# Designing a nanobody against a DUF1934 domain-containing protein

The target is a DUF1934 domain-containing protein from Fusobacteriota: MKLRVKTTDSFGENYDKTFEATKEESNVGIKYTYSDEHAKVRIFILKDKIQIIRDGDIRSNKLLKENQKTSFAYKASYMSRNFEIFTKSLTIVDKKISAVYSIFEEDEILNELTLDIIEL

The starting binder is a nanobody: QVQLQESGGGLVQAGGSLRLSCAASGTTFSRYDFGWYRQAPGKERELVAGILSDGSTTYADSVKSRFTISRDNAKNTVYLQMNSLKPEDTAVYYCAADLEESFDYDYWGQGTQVTVSS

Predicted structure:
């Protein structure tokens, strides 16, 4: 199936790509799996949260829960960091997931992002 | 979107030198961390050198003291100076960029071939 992933940030960076993805449905949620040129990505859509795992030379694990601070683990070959995420809004409707969230380190806001994940 | 373009690869004799360049466009260059990676035929891609946005550097043990990574924020360019080249350094060299506090994506160049003859 086709999955469109769109991201923008507060610095004007943007990303908009469509992937051939595998969708797995269960009684606990939805899992999307796709590969870009450099990593395998798994997106878990659960009742009230989203987990996004990127597995490649640069690895990350983001957890998004509306109105909560959660963790964002980041690892590159030469360093690792743990950030915090605060999700302002998280909307999970049929075939579309939308989130607005901020990334923090030591209570300092580093960025704000908009994420849309769309089944095509 | 970030676009990366490598240049400076080629054929060189063992003991020689090359300088690779990675030109970046479509980004706020100073915010990004950069890395040089290489992949030889039949081998996994490996980190060669990295440079953080604050200028901190790291190197694979196999290239320490022979290679130097640097960045020029005014020219939006990352360099890899490769000295005392060995046949074992033969590989496709890739430039990669990431923004650790932003996207869940990294950006990669197309690669440049480095061939070291004995």
């Amino acid at each position: 199936m086709k999955l469109r992933v769109k991201t923008t940030d507060s610095f004007g960076e943007n990303y908009d790509k469509t992937f051939e993805a595998t969708k797995e449905e269960s009684n606990v949620g939805i899992k999307y799996t796709y590969s870009d040129e450099h990593a395998k990505v798994r997106i878990f859509i659960l009742k009230d949260k989203i987990q996004i795992i990127r597995d490649g030379d640069i690895r990350s694990n983001k957890l998004l829960k509306e109105n909560q601070k959660t963790s964002f683990a980041y690892k590159a070959s030469y360093m690792s960091r743990n950030f915090e995420i605060f999700t302002k809004s998280l909307t999970i409707v049929d075939k579309k997931i939308s989130a607005v969230y901020s990334i923090f380190e030591e209570d300092e806001i580093l960025n704000e992002l908009t994420l849309d994940i769309i089944e095509l | 979107q970030v676009q990366l373009q490598e240049s400076g690869g080629g054929l060189v004799q063992a003991g020689g030198s090359l300088r690779l360049s990675c030109a970046a466009s479509g980004t706020t260059f100073s915010r990004y961390d950069f890395g040089w990676y290489r992949q030889a035929p039949g081998k996994e891609r490996e980190l060669v050198a990295g440079i953080l946005s604050d200028g901190s550097t790291t190197y694979a043990d196999s290239v320490k003291s022979r290679f130097t990574i640097s960045r020029d924020n005014a020219k939006n360019t990352v360099y890899l100076q490769m000295n005392s080249l060995k046949p074992e350094d033969t590989a496709v060299y890739y430039c990669a960029a990431d923004l650790e506090e932003s996207f869940d994506y990294d950006y990669w160049g197309q690669g440049t071939q480095v061939t070291v003859s004995s």

The site spans several target strands, mixing aromatic residues such as Y15, Y74 and F83 with charged ones such as E13, R54 and K62, and takes in loops bearing F11, D57 and Y78. Numbering is sequential along each chain, not by an antibody scheme.

All structures and changes in binding here come from calculation, not experiment. Each candidate carries mutations in the binder and is compared with the incumbent, the best design so far.

## CDR3 and CDR1

What does D104Y do in CDR3?

Prediction: Binding is reduced. D104 hydrogen-bonds to target S60 and, through its backbone, R54, while resting against K62. The mutant cannot be placed reliably, perhaps because this polar spot has little room for a ring.

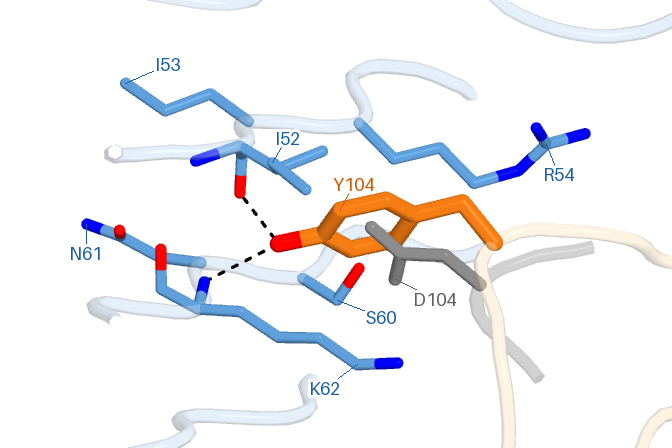
D104Y near target R54, S60 and K62, with the old side chain gray, the new one orange and target residues blue. In every panel, a dashed line is a polar contact in that particular model; the description keeps to bonds found in a majority of the models.

What about G26F/R31V in CDR1, together with D104N?

Prediction: The candidate binds worse. G26 has no stable partner, but valine cannot reproduce R31's salt bridge to target D9. That loss is plausible as a cause, though no dependable pose emerges and the mutations are confounded.

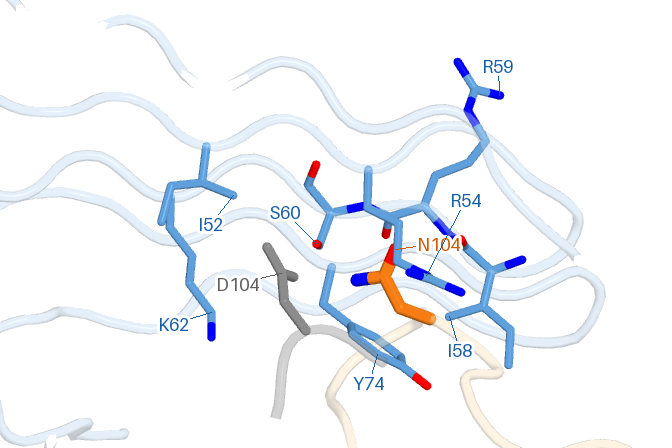
D104N, overlaid on the earlier pose, near target R54, S60 and K62.

How does R31M/E100D fare?

Prediction: Binding is greatly weakened. Methionine removes the charge facing target D9. Aspartate shortens CDR3's E100, which pairs with target R81 and lies against Y74 and F83. With the pose uncertain, either could be responsible.

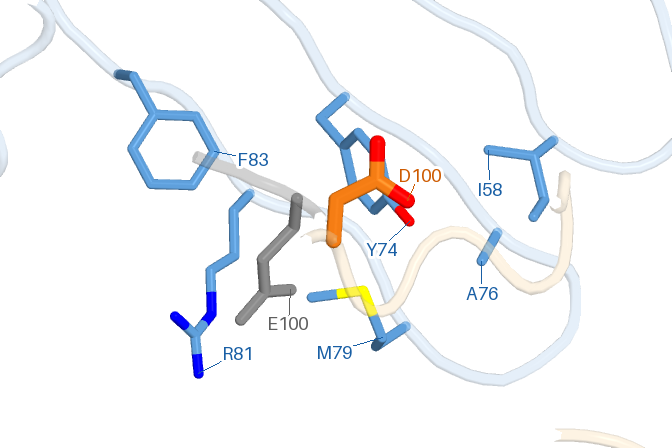
E100D, overlaid on the earlier pose, near target Y74, R81 and F83.

What follows from D33K/D98A/D104Y?

Prediction: This is a far poorer binder. D33 in CDR1 touches target Y78, and D98 in CDR3 hydrogen-bonds to target Y74 and Y78, which alanine's side chain cannot do. No clear pose results, and D104Y is already disfavored alone.

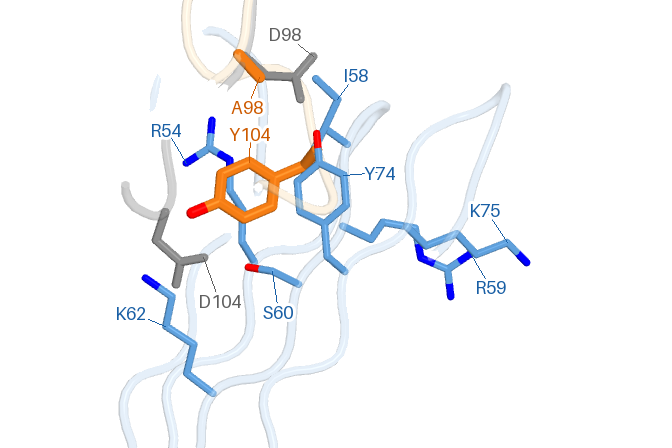
D104Y/D98A, overlaid on the earlier pose, near target R54, I58, S60 and Y74.

And Y32H/D33M in CDR1, with Y107F in CDR3?

Prediction: The calculation disfavors it. Y32 hydrogen-bonds to target E13, which the shorter histidine may not reach, whereas Y107 only grazes target N14 and Y15. Without a trustworthy pose, this remains conjecture.

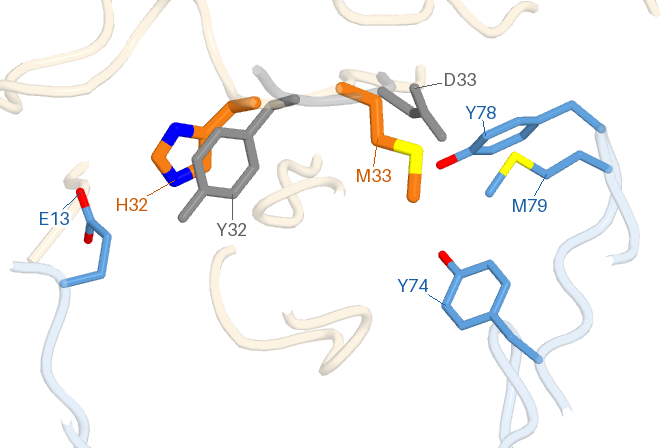
D33M/Y32H near target E13, Y74 and Y78.

## Binder positions 33 and 100

What happens with D33S/E100R?

Prediction: Binding is essentially unchanged, so the incumbent stays. Serine scarcely reaches target Y78, and arginine replaces the salt bridge to target R81 with a nearby like charge. These contacts do not explain the tie, though one mutation could offset the other.

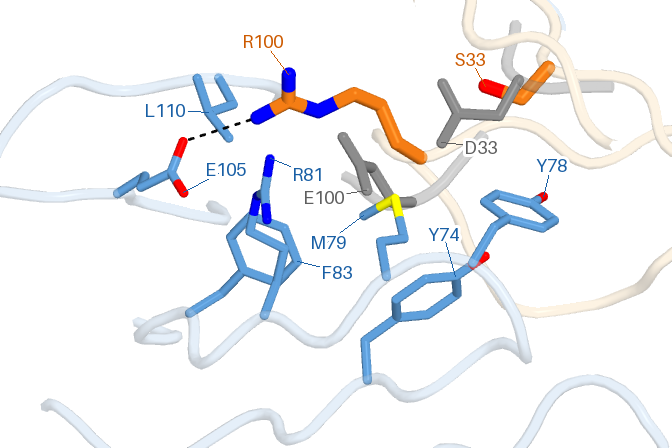
E100R/D33S near target Y78, R81 and F83.

What does E100Q do alone?

Prediction: Binding is about the same, and the mutation is not kept. Glutamine trades the salt bridge for a hydrogen bond to target R81, still lies against Y74 and F83, and adds M79. Negative charge here appears dispensable.

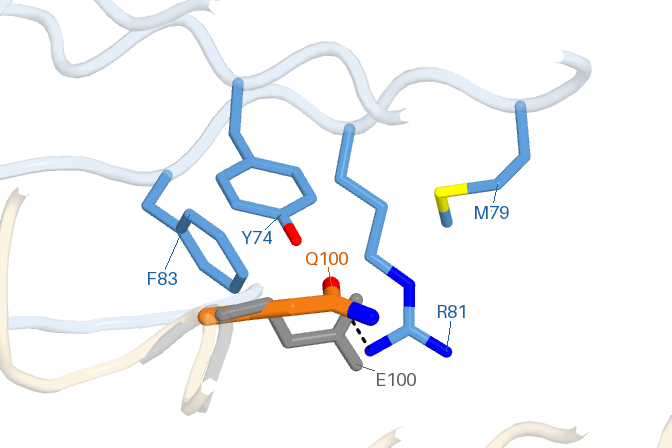
E100Q among target Y74, M79, R81 and F83.

And D33N alone?

Prediction: Binding is improved, and this candidate becomes the incumbent. Both side chains rest on target Y78, so the contacts offer no explanation. A neutral amide may cost less to bury beside a ring than a carboxylate does.

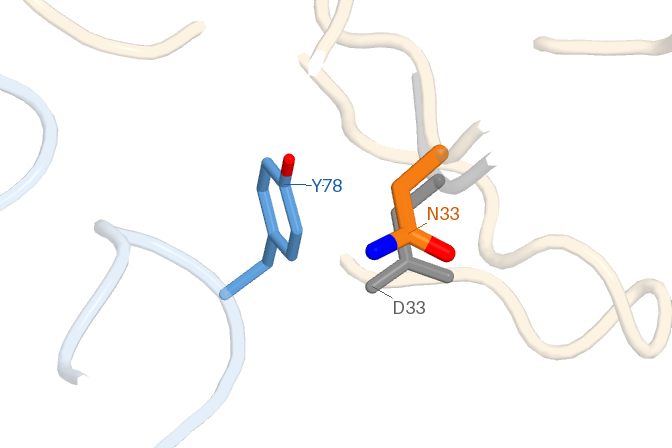
D33N beside target Y78.

## Along CDR3

How does F103Y/Y107N compare?

Prediction: It binds worse. F103 spreads across target T7, T8, E13, N14, Y15 and L113, but tyrosine retains only T7 and Y15. N107 loses its predecessor's faint contact. The added hydroxyl may fit awkwardly, although neither mutation is isolated.

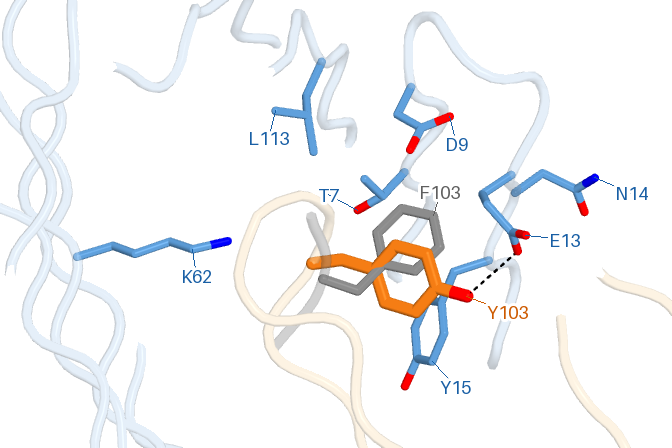
F103Y near target T7, E13, Y15 and L113.

What about F34R in CDR1 with D98I?

Prediction: Binding is sharply reduced. F34 hardly meets target Y78, and this position usually faces a nanobody's core, where arginine could disturb folding. Isoleucine also forfeits D98's hydrogen bonds to target Y74 and Y78. No reliable pose is found, and either change could matter.

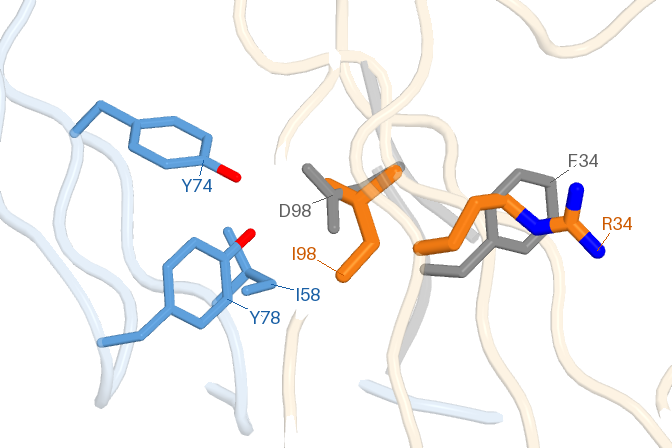
D98I/F34R near target I58, Y74 and Y78.

What does E101V/F103T/D104N do?

Prediction: It strengthens binding and becomes the incumbent. V101 keeps the backbone hydrogen bond to target N111 and extends its packing from L110 to F83 and I103, a greasy patch that should suit valine better than glutamate. N104 gives up the incumbent's salt bridge to target K62, keeps the bonds to R54 and S60, and gains F72.

T103 touches only target T7 and Y15, just as Y103 does, so shrinking that footprint need not be decisive. Binder D106 also gains contact with target H38. No single mutation can take the credit.

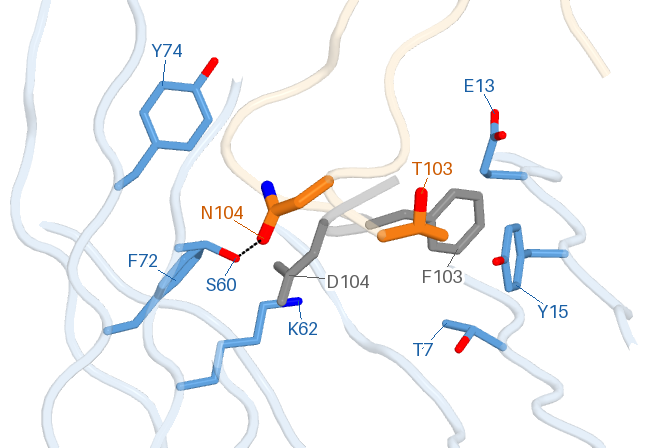
D104N/F103T near target T7, Y15, S60, K62 and F72.

Where does R31N/D98V/E100K lead?

Prediction: The candidate binds far worse. It removes the side chains that bond to target D9, Y74, Y78 and R81, and its placement is unresolved. Since a candidate with arginine at binder position 100 ties, charge reversal alone is an unconvincing explanation.

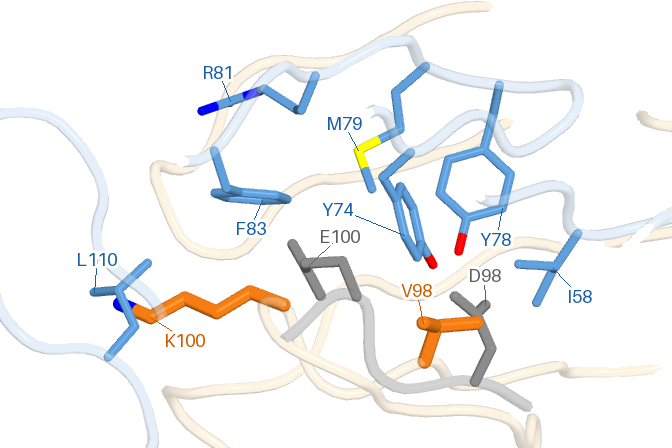
E100K/D98V near target Y74, Y78 and R81.

What is the effect of Y105K?

Prediction: Binding is much weaker. Y105 lies against target Y15, D36 and H38, while lysine keeps only Y15. Other contacts shift both ways: binder R45 gains a hydrogen bond to target H38, while binder D106 loses its packing there. The broad ring seems more useful than a positive charge, even near an aspartate.

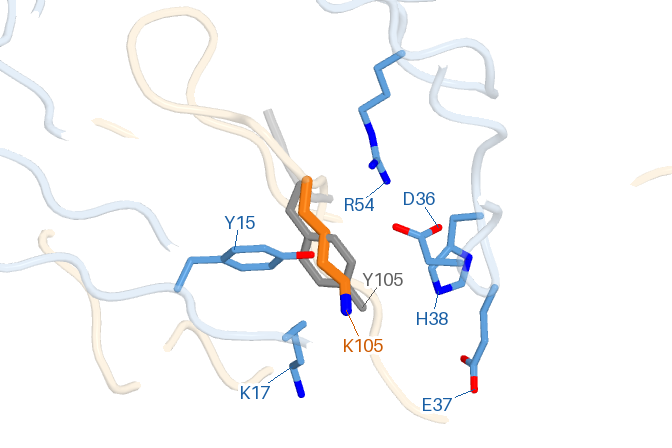
Y105K near target Y15, D36 and H38.

## CDR1, CDR2 and binder position 101

What does Y32L do in CDR1?

Prediction: The calculation strongly disfavors it. Tyrosine hydrogen-bonds to target E13, whereas leucine makes no lasting contact. This single mutation suggests that the ring's reach and its hydroxyl matter, consistent with the earlier Y32H candidate.

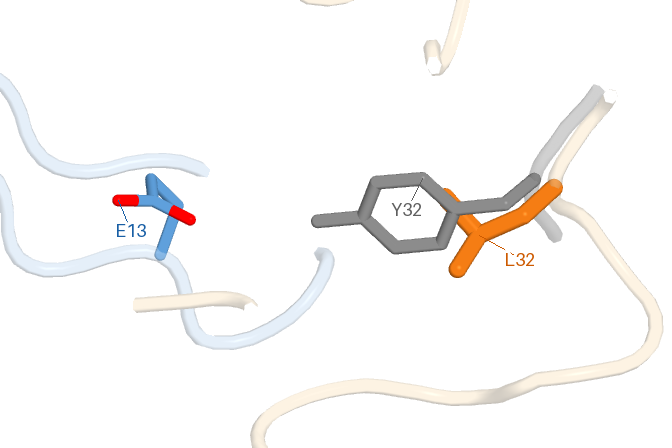
Y32L beside target E13.

How about L52P in CDR2 with V101Y?

Prediction: This is a better binder and becomes the incumbent. Proline retains leucine's contacts with target Y78 and M79. Tyrosine retains valine's with target F83, I103 and L110, plus the backbone bond to N111. Binder N33 gains a hydrogen bond to target Y74. Fuller coverage by the ring or a stiffer CDR2 might help, but the two are not separated.

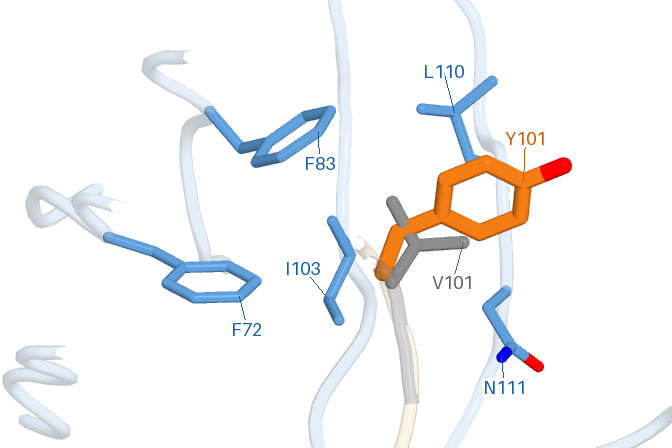
V101Y near target F83, I103, L110 and N111.

And R31F with G50W in CDR2?

Prediction: Binding is greatly reduced. R31 pairs with target D9 and leans on F11, and phenylalanine cannot supply that charge. G50 just brushes target Y78, where tryptophan may be too bulky. The model settles on no firm pose, so both remain suspects.

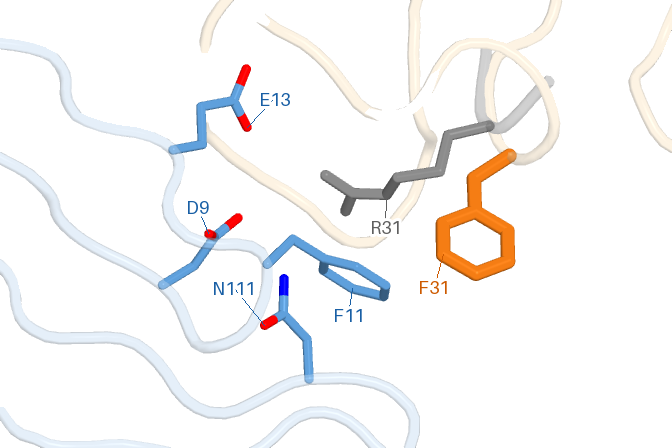
R31F near target D9, F11 and E13.

## The whole interface

The best design carries D33N/L52P/E101Y/F103T/D104N. It is predicted to bind far better than the start, with moderate confidence in the modelled interface.

Its sequence is: QVQLQESGGGLVQAGGSLRLSCAASGTTFSRYNFGWYRQAPGKERELVAGIPSDGSTTYADSVKSRFTISRDNAKNTVYLQMNSLKPEDTAVYYCAADLEYSTNYDYWGQGTQVTVSS

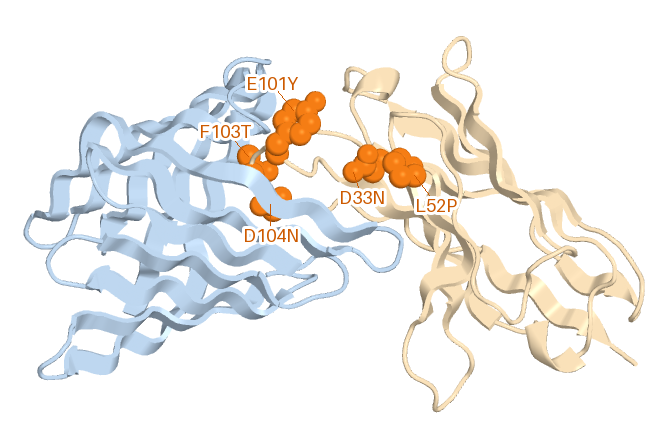
The final complex, with the target pale blue, the binder pale orange and side chains that differ from the start as orange spheres.

What does this target want from a binder? The predictions favor tyrosines at 32, bonding to target E13, and at 105, covering target Y15 and D36. They prefer asparagine to aspartate at 33, beside target Y78. Single mutations support all three choices.

Evidence from combinations favors a hydrophobic or aromatic residue at 101, against target F83, I103 and L110, and accommodates proline at 52, threonine at 103 and a compact polar residue at 104. It also favors keeping R31 for target D9 and D98 for target Y74 and Y78: every candidate replacing either is a poorer predicted binder, though always with other mutations present. Position 100 accepts glutamine as readily as glutamate.

The calculations argue against leucine at 32, tyrosine at 104 and lysine at 105, and less directly against arginine at 34 and tryptophan at 50.